The target is the Mth938 domain-containing protein from Salmonidae.

Target sequence: MSSPEIASLSWGHMKVKGCSSSYKDCKVWPGGSRAWDWRETGTDHHPGVQPADLEEVLQKGVSTLVIGRGMSEALQVPSSTVDFVRQRGVELIVLQTEKAITEYNNLVGQGAKVGGIFHSTC

Starting minibinder sequence: QSLLERAEEIAHEEMKGIAMELLKEGGYLDYHIYEEKNYFEVEFDFVSKNGNHLKLKFKLKKSEFTDEKFKEILEKAKKEYEIWKALQ

This is the structural model for those sequences.
């Protein structure tokens, strides 16, 4: 299963190539994508992304995980979450969401087994 | 197109102006539209440059969903934002 390319991004709006749905907050993995619902885990901008937000993508066996932390970088990624990912031997890339998607798509183009979570607003 | 997707598209178009205004001032806007069994829960978080929050929550039954009814919710949120902004 290959990782899907992100087709477009603007404030509050994302499209995944080959997917008819659009997303505000998005999870992607090799072979799929879905809406990232912050209420499933109780996530907020601070203290930020929790390990629970990443489990579904990590279960797909990705070698690299990309986090887009918002257009204004308002979404925090605490060190405990960074450690959680790295302890599993997964490379973690955390960037402002425009830059995160550029890097994610570069990795897709290289044939990497990459997953991501992206916050398209703040 | 699902009702959730339609609602998110409308919110994107209607709220992006205020979102950009707040960003220029050093604040931000976020929103969430949560789908429940019989209704949508719509949340807004307007944050000023000083870190003050206006948090708003609305519900809309799926059986009552139209573009117009959803835009009415967005207009209520915009009105509350303008009142709150004027009091800053």
């Amino acid at each position: 299963m290959s990782s899907p390319e992100i087709a477009s991004l603007s404030w509050g709006h994302m499209k995944v190539k080959g997917c008819s749905s659009s997303y505000k907050d998005c999870k992607v993995w090799p072979g799929g994508s879905r809406a990232w619902d912050w209420r499933e885990t109780g996530t907020d901008h601070h203290p930020g992304v929790q390990p629970a937000d990443l489990e579904e993508v990590l279960q797909k066996g990705v070698s690299t995980l990309v986090i887009g932390r918002g257009m204004s970088e308002a979404l925090q990624v605490p060190s405990s979450t960074v450690d959680f990912v790295r302890q599993r031997g997964v490379e973690l890339i955390v960037l402002q969401t425009e830059k995160a998607i550029t890097e994610y798509n570069n990795l897709v183009g290289q044939g990497a087994k990459v997953g991501g979570i992206f916050h398209s607003t703040c | 197109q699902s009702l959730l997707e339609r609602a998110e598209e409308i919110a994107h178009e209607e709220m992006k102006g205020i979102a950009m205004e707040l960003l220029k001032e050093g604040g931000y806007l976020d929103y969430h539209i949560y789908e429940e069994k019989n209704y949508f829960e719509v949340e807004f978080d307007f944050v000023s440059k000083n870190g003050n929050h206006l948090k708003l929550k609305f519900k809309l039954k799926k059986s009552e969903f139209t573009d117009e009814k959803f835009k009415e919710i967005l207009e209520k949120a915009k009105k509350e934002y303008e009142i709150w902004k004027a009091l800053q």

All structures and binding effects here are computed estimates, which only experiments could confirm.

## Step 1: K16L

Would K16L help or hurt the interaction with the target? It is predicted to help, and this variant becomes the current lead. Position 16, in the binder's first helix, rests against target W11 as either lysine or leucine. The gain probably comes from a better match: leucine offers the tryptophan ring a nonpolar surface without bringing a charge along.

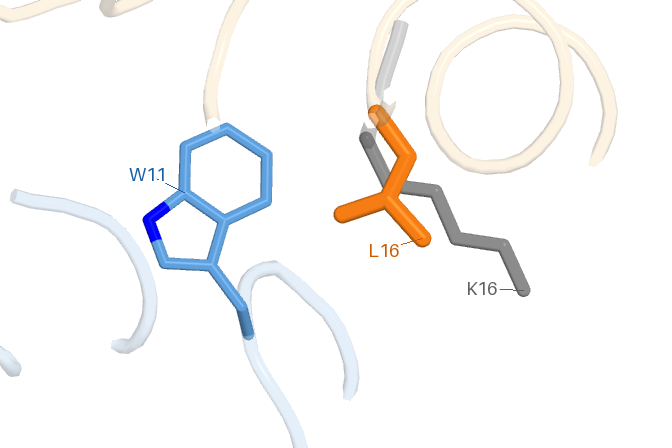
K16L beside target W11, with the old side chain in gray, the new one in orange and the target in blue. Throughout, dashed lines are the polar contacts of just the one model drawn; the text follows the consensus of the predictions, so the two can differ.

## Step 2: A19V

How does binding shift, if at all, with A19V? Predicted binding shifts sharply downward, so we keep alanine. Binder A19 lies about a helical turn from L16 and also touches target W11. With valine, the binder cannot be placed reliably on the target, which suggests that a branched side chain fits poorly here.

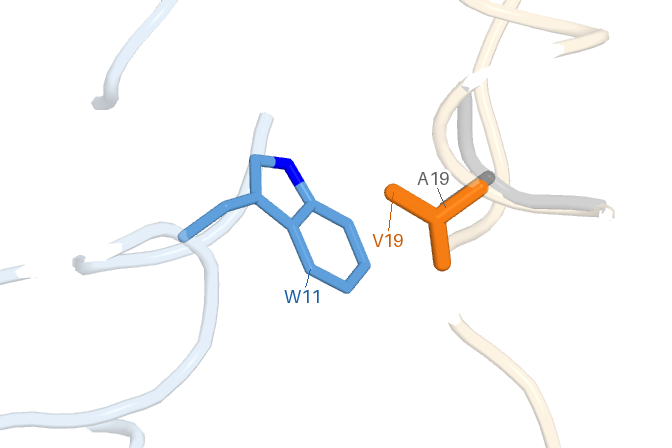
A19V laid onto the earlier design's pose, next to target W11.

## Step 3: Y31D

Does Y31D make this a better or a worse binder? A far worse one, by prediction, and the edit is dropped. Y31, on the binder's first strand, lies against target W11 and K24 and makes a backbone hydrogen bond to K24. The aspartate variant has no dependable binding arrangement, plausibly because a short, charged group cannot replace a broad aromatic surface.

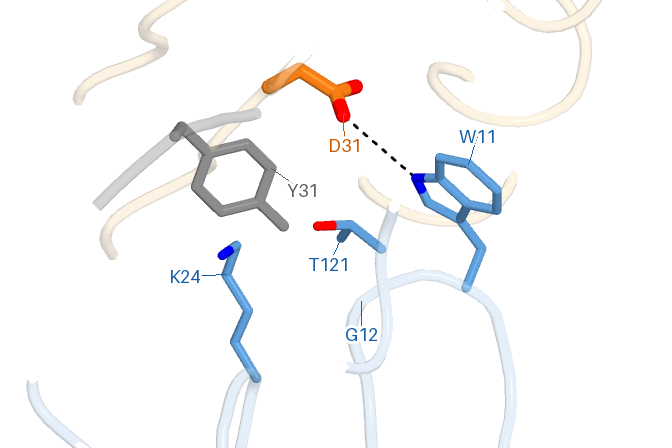
Y31D with target W11, G12, K24 and T121.

## Step 4: E9M

Does E9M loosen the binder's hold on the target? No, the modelled hold is about the same, and the current lead stays. Neither glutamate nor methionine makes steady contact with the target from this spot in the first helix, so the added nonpolar surface seems to have nothing to work with.

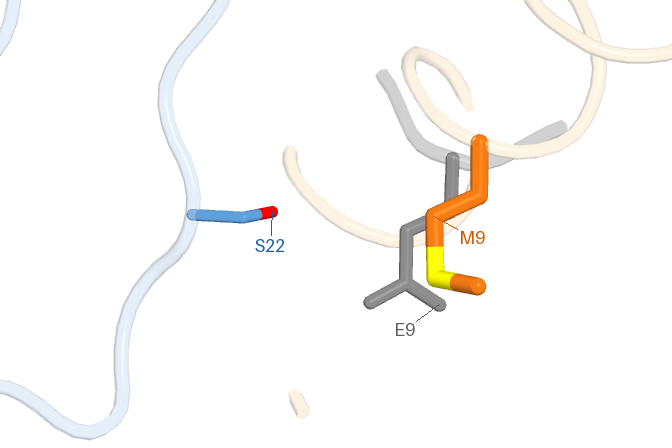
E9M with target S22.

## Step 5: A19S

Does the A19S variant outperform the current lead? No, it is predicted to underperform badly, and A19 remains. Alanine's contact with target W11 gives way to an uncertain complex. Serine is small but polar, while valine is nonpolar but larger, so the position appears to need both smallness and nonpolar character. Alanine also favors a helix more than either does.

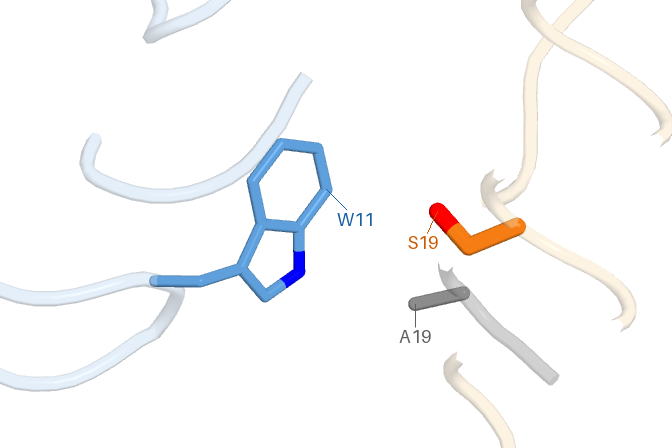
A19S beside target W11.

## Step 6: D30S

Would D30S help or hurt? It hurts predicted binding severely and is set aside. From the first strand, binder D30 forms a salt bridge with target K24, hydrogen bonds to H45, H119 and T121, and nestles against H45 and C122. With serine, no convincing complex emerges. A shorter, neutral side chain probably cannot serve all those polar partners at once.

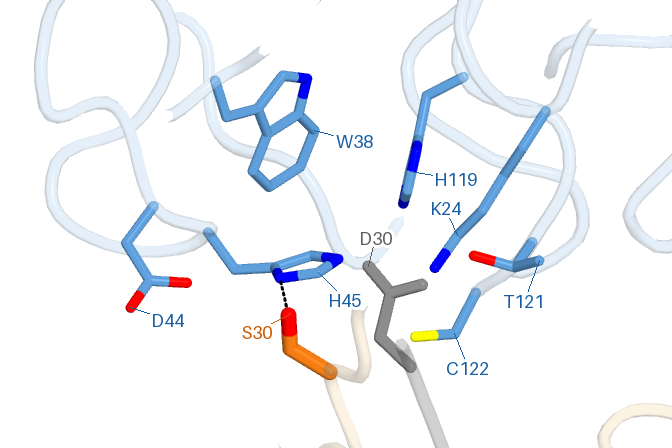
D30S among target K24, W38, D44, H45, H119, T121 and C122.

## Step 7: E13K

Which way does binding shift with E13K, if it shifts at all? Computed binding hardly moves, and the edit is not carried forward. Position 13 of the binder's first helix has no lasting target contact before or after. Even a reversal of charge can apparently pass unnoticed when no partner is near.

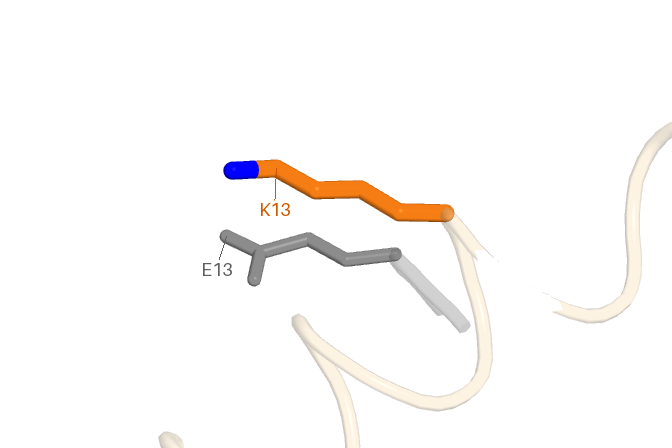
E13K, with no target residue close enough to be drawn.

## Step 8: E41Q

Does E41Q give us a better or a worse binder? A worse one in the prediction, so glutamate stays. E41, on the binder's second strand, forms a salt bridge with target R39, whereas glutamine only grazes that arginine. Since the two side chains are nearly the same size and shape, the negative charge is probably what matters.

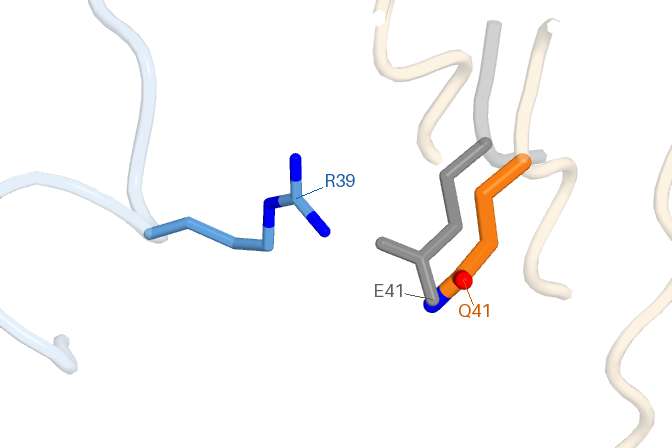
E41Q beside target R39.

## Step 9: E8W

Does E8W reduce how well the binder holds on? No, the expected hold is essentially unaffected, and we keep the current lead. In the first helix, binder E8 only brushes target S22, Y23 and K24, while tryptophan settles against K24.

Other contacts change too. Binder H12 moves its hydrogen bond from the backbone of target W11 to that of G12 and packs there, and binder L23 meets target S72. Meanwhile, binder Y31 loses its packing against target W11 and K24. The gains and losses may simply cancel.

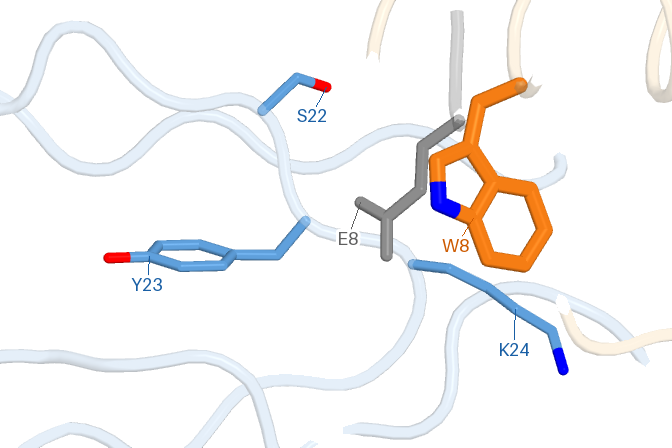
E8W with target S22, Y23 and K24.

## Step 10: Y34R

Can we say that Y34R outperforms the current lead? No, it underperforms in predicted binding and is left behind. Y34, on the binder's first strand, rests on target D37 and R39. Arginine still touches R39 but loses D37, and it brings one positive charge close to another. Either change could contribute to the decline.

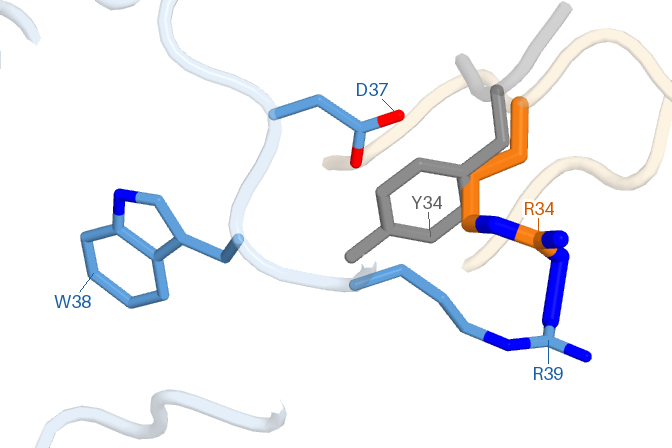
Y34R with target D37, W38 and R39.

## Step 11: E36K

Would E36K help or hurt the interaction? It is expected to hurt, so E36 is retained. This binder loop residue forms a salt bridge with target R39, and lysine replaces that attraction with neighboring like charges. Compare E13K: the same substitution makes little difference there, presumably because that glutamate has no target partner to lose.

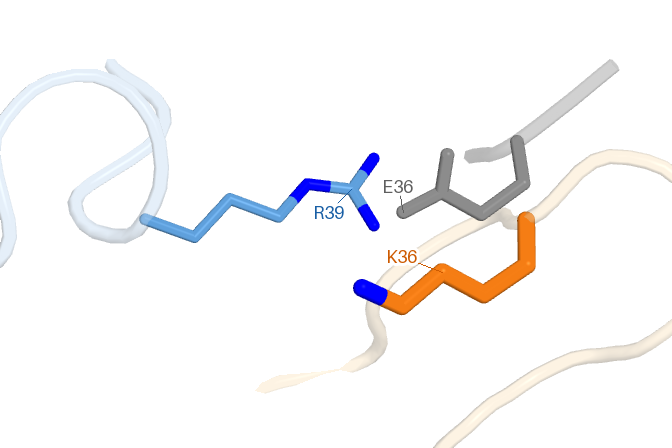
E36K beside target R39.

## Step 12: Y34M

How does binding respond to Y34M? It shifts downward in the prediction, and tyrosine stays. Binder Y34 lies against target D37 and R39, but the methionine variant's placement is too uncertain for us to read its contacts. Methionine is uncharged, so repulsion cannot explain both results at this position. Loss of the flat aromatic ring is a likelier common cause.

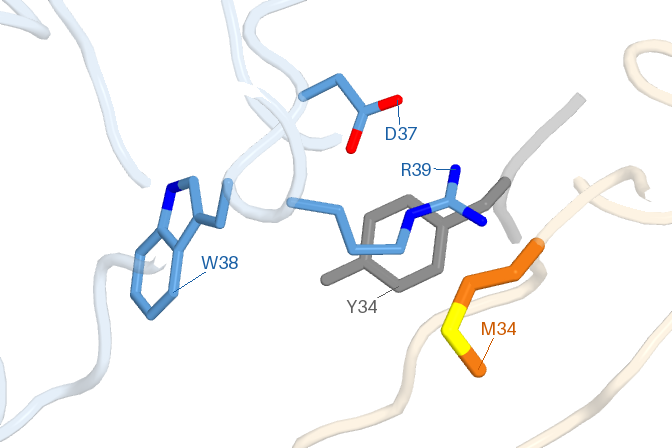
Y34M with target D37, W38 and R39.

## Step 13: L23M

Does L23M turn this into a better or a worse binder? A better one, as computed, and it joins K16L in the current lead. Leucine at this position in the first helix makes only glancing contact with target S72, while methionine packs against target W11. Its longer, flexible chain seems able to reach the ring that binder L16, A19 and M20 already touch.

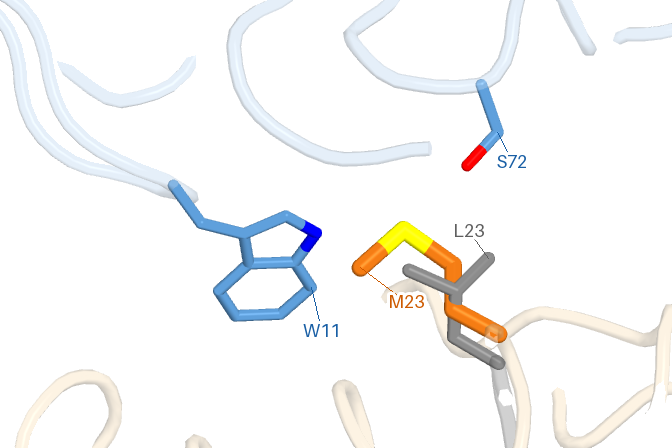
L23M with target W11 and S72.

## Step 14: Y31T

Does Y31T weaken the hold on the target? Yes, the predicted hold is greatly reduced, and we keep Y31. Tyrosine provides packing against target W11 and K24 and a backbone hydrogen bond to K24, while threonine yields no trustworthy complex. Threonine generally suits strands and carries no charge, so this result, together with Y31D, points to a need for the large ring.

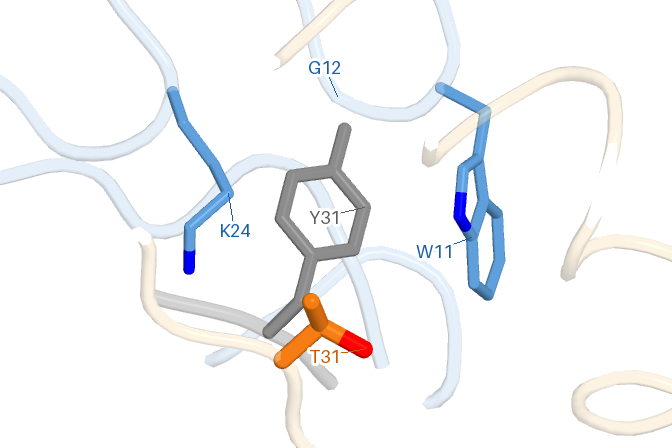
Y31T with target W11, G12 and K24.

## Step 15: Y34R with M23 present

Does Y34R outperform the current lead now that the binder carries L23M? No, it is again predicted to underperform and is not kept. Arginine touches target R39 but lacks tyrosine's contact with target D37. No close pairing of like charges shows up this time, which strengthens the inference that losing the tyrosine is itself costly.

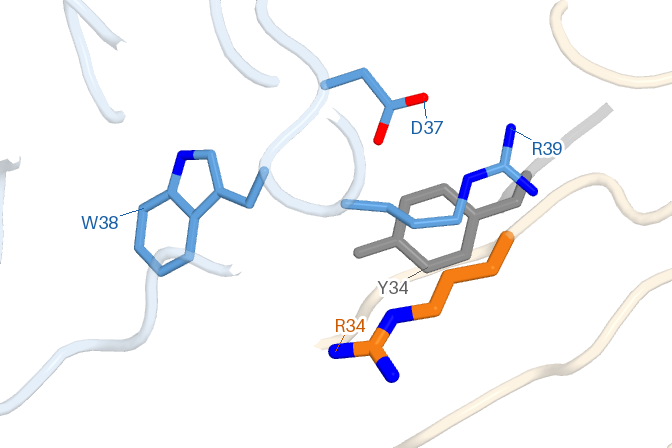
Y34R beside target D37, W38 and R39.

## Step 16: H12M

Would H12M help or hurt? It helps predicted binding greatly and enters the current lead alongside K16L and L23M. In the first helix, binder H12 hydrogen bonds to the backbone of target W11 and leans on target H13. Methionine gives up that bond and lies against both G12 and H13 of the target.

Glycine has no side chain, so a flexible nonpolar group may fit closely over it, and that fit may be worth more than the hydrogen bond. Changes elsewhere could also contribute: binder E5 regains the hydrogen bond to the backbone of target S22 seen in the starting design, and binder Y31 gains contact with target T121.

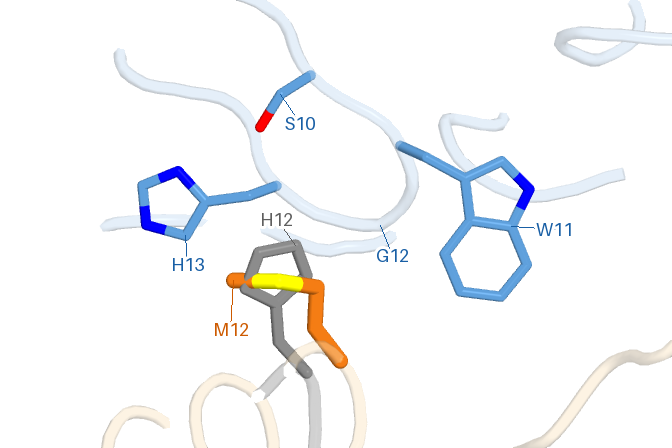
H12M with target S10, W11, G12 and H13.

## Step 17: D30Y

How does binding shift, if at all, with D30Y? Modelled binding falls steeply, so aspartate stays. Binder D30 pairs with target K24 and hydrogen bonds to H45, H119 and T121, whereas the tyrosine variant finds no reliable placement. The ring is probably too bulky for this site, and it lacks the charge for a salt bridge.

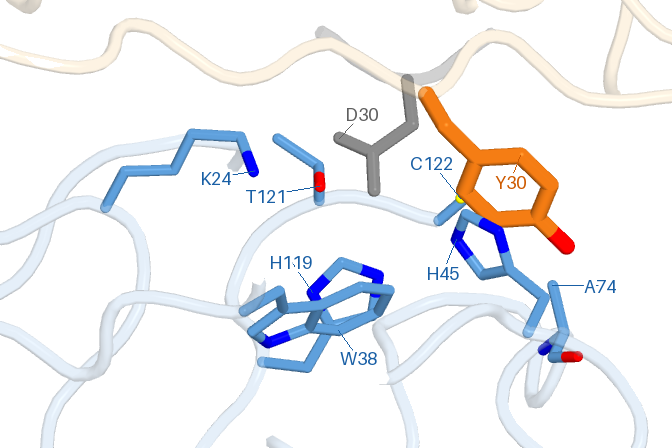
D30Y laid onto the earlier design's pose, among target K24, W38, H45, A74, H119, T121 and C122.

## Step 18: D30H

Does D30H make a better or a worse binder? A much worse one, by prediction, and the current lead stands. Histidine can form hydrogen bonds, yet no credible arrangement replaces aspartate's network with target K24, H45, H119 and T121. Serine, tyrosine and histidine differ widely in size, but all lack the carboxylate, which is probably the feature this site depends on.

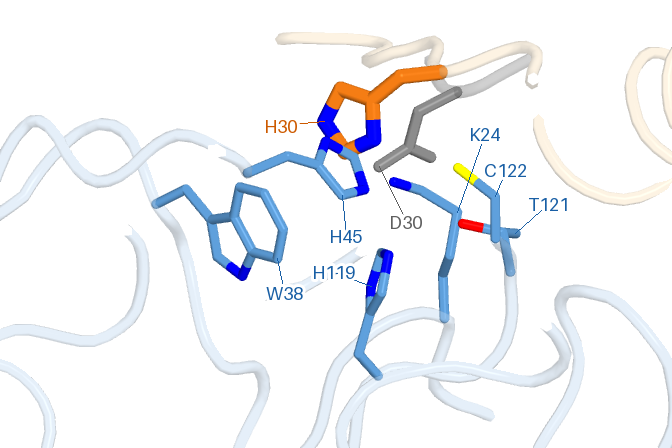
D30H among target K24, W38, H45, H119, T121 and C122.

## What does this target want from a binder?

The best design overall is H12M/K16L/L23M. It is predicted to bind far better than the starting design, and its interface is modelled with confidence.

Final sequence: QSLLERAEEIAMEEMLGIAMELMKEGGYLDYHIYEEKNYFEVEFDFVSKNGNHLKLKFKLKKSEFTDEKFKEILEKAKKEYEIWKALQ

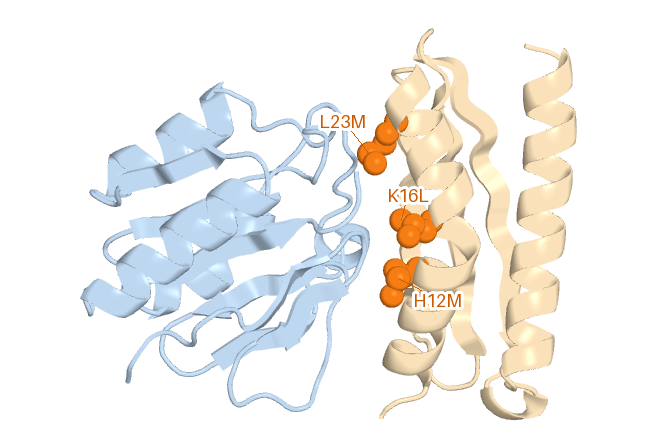
The whole final complex, with the target in pale blue, the binder in pale orange and the side chains that differ from the start as orange spheres.

Around target W11, G12 and H13, the predictions favor a nonpolar helix face with side chains of particular sizes: methionine at binder position 12, leucine at 16 and alanine at 19, where valine and serine both do much worse. Methionine is also favored at 23, although its contact with W11 does not persist in the final model, so the contacts explain that gain only in part.

On the binder's first strand, they favor aspartate at 30 for the polar site formed by target K24, H45, H119 and T121, with tyrosine at 31 against target W11 and K24. Every replacement tried at these two positions carries a large predicted cost. Around target R39, they favor the ring of binder Y34 and the negative charges of E36 and E41, and they argue against adding positive charge.

The edits tried at binder positions 8, 9 and 13, which begin with little or no target contact, bring no clear benefit. The predictions reward keeping the charged partners and aromatic rings in place while improving the nonpolar fit of the helix around target W11.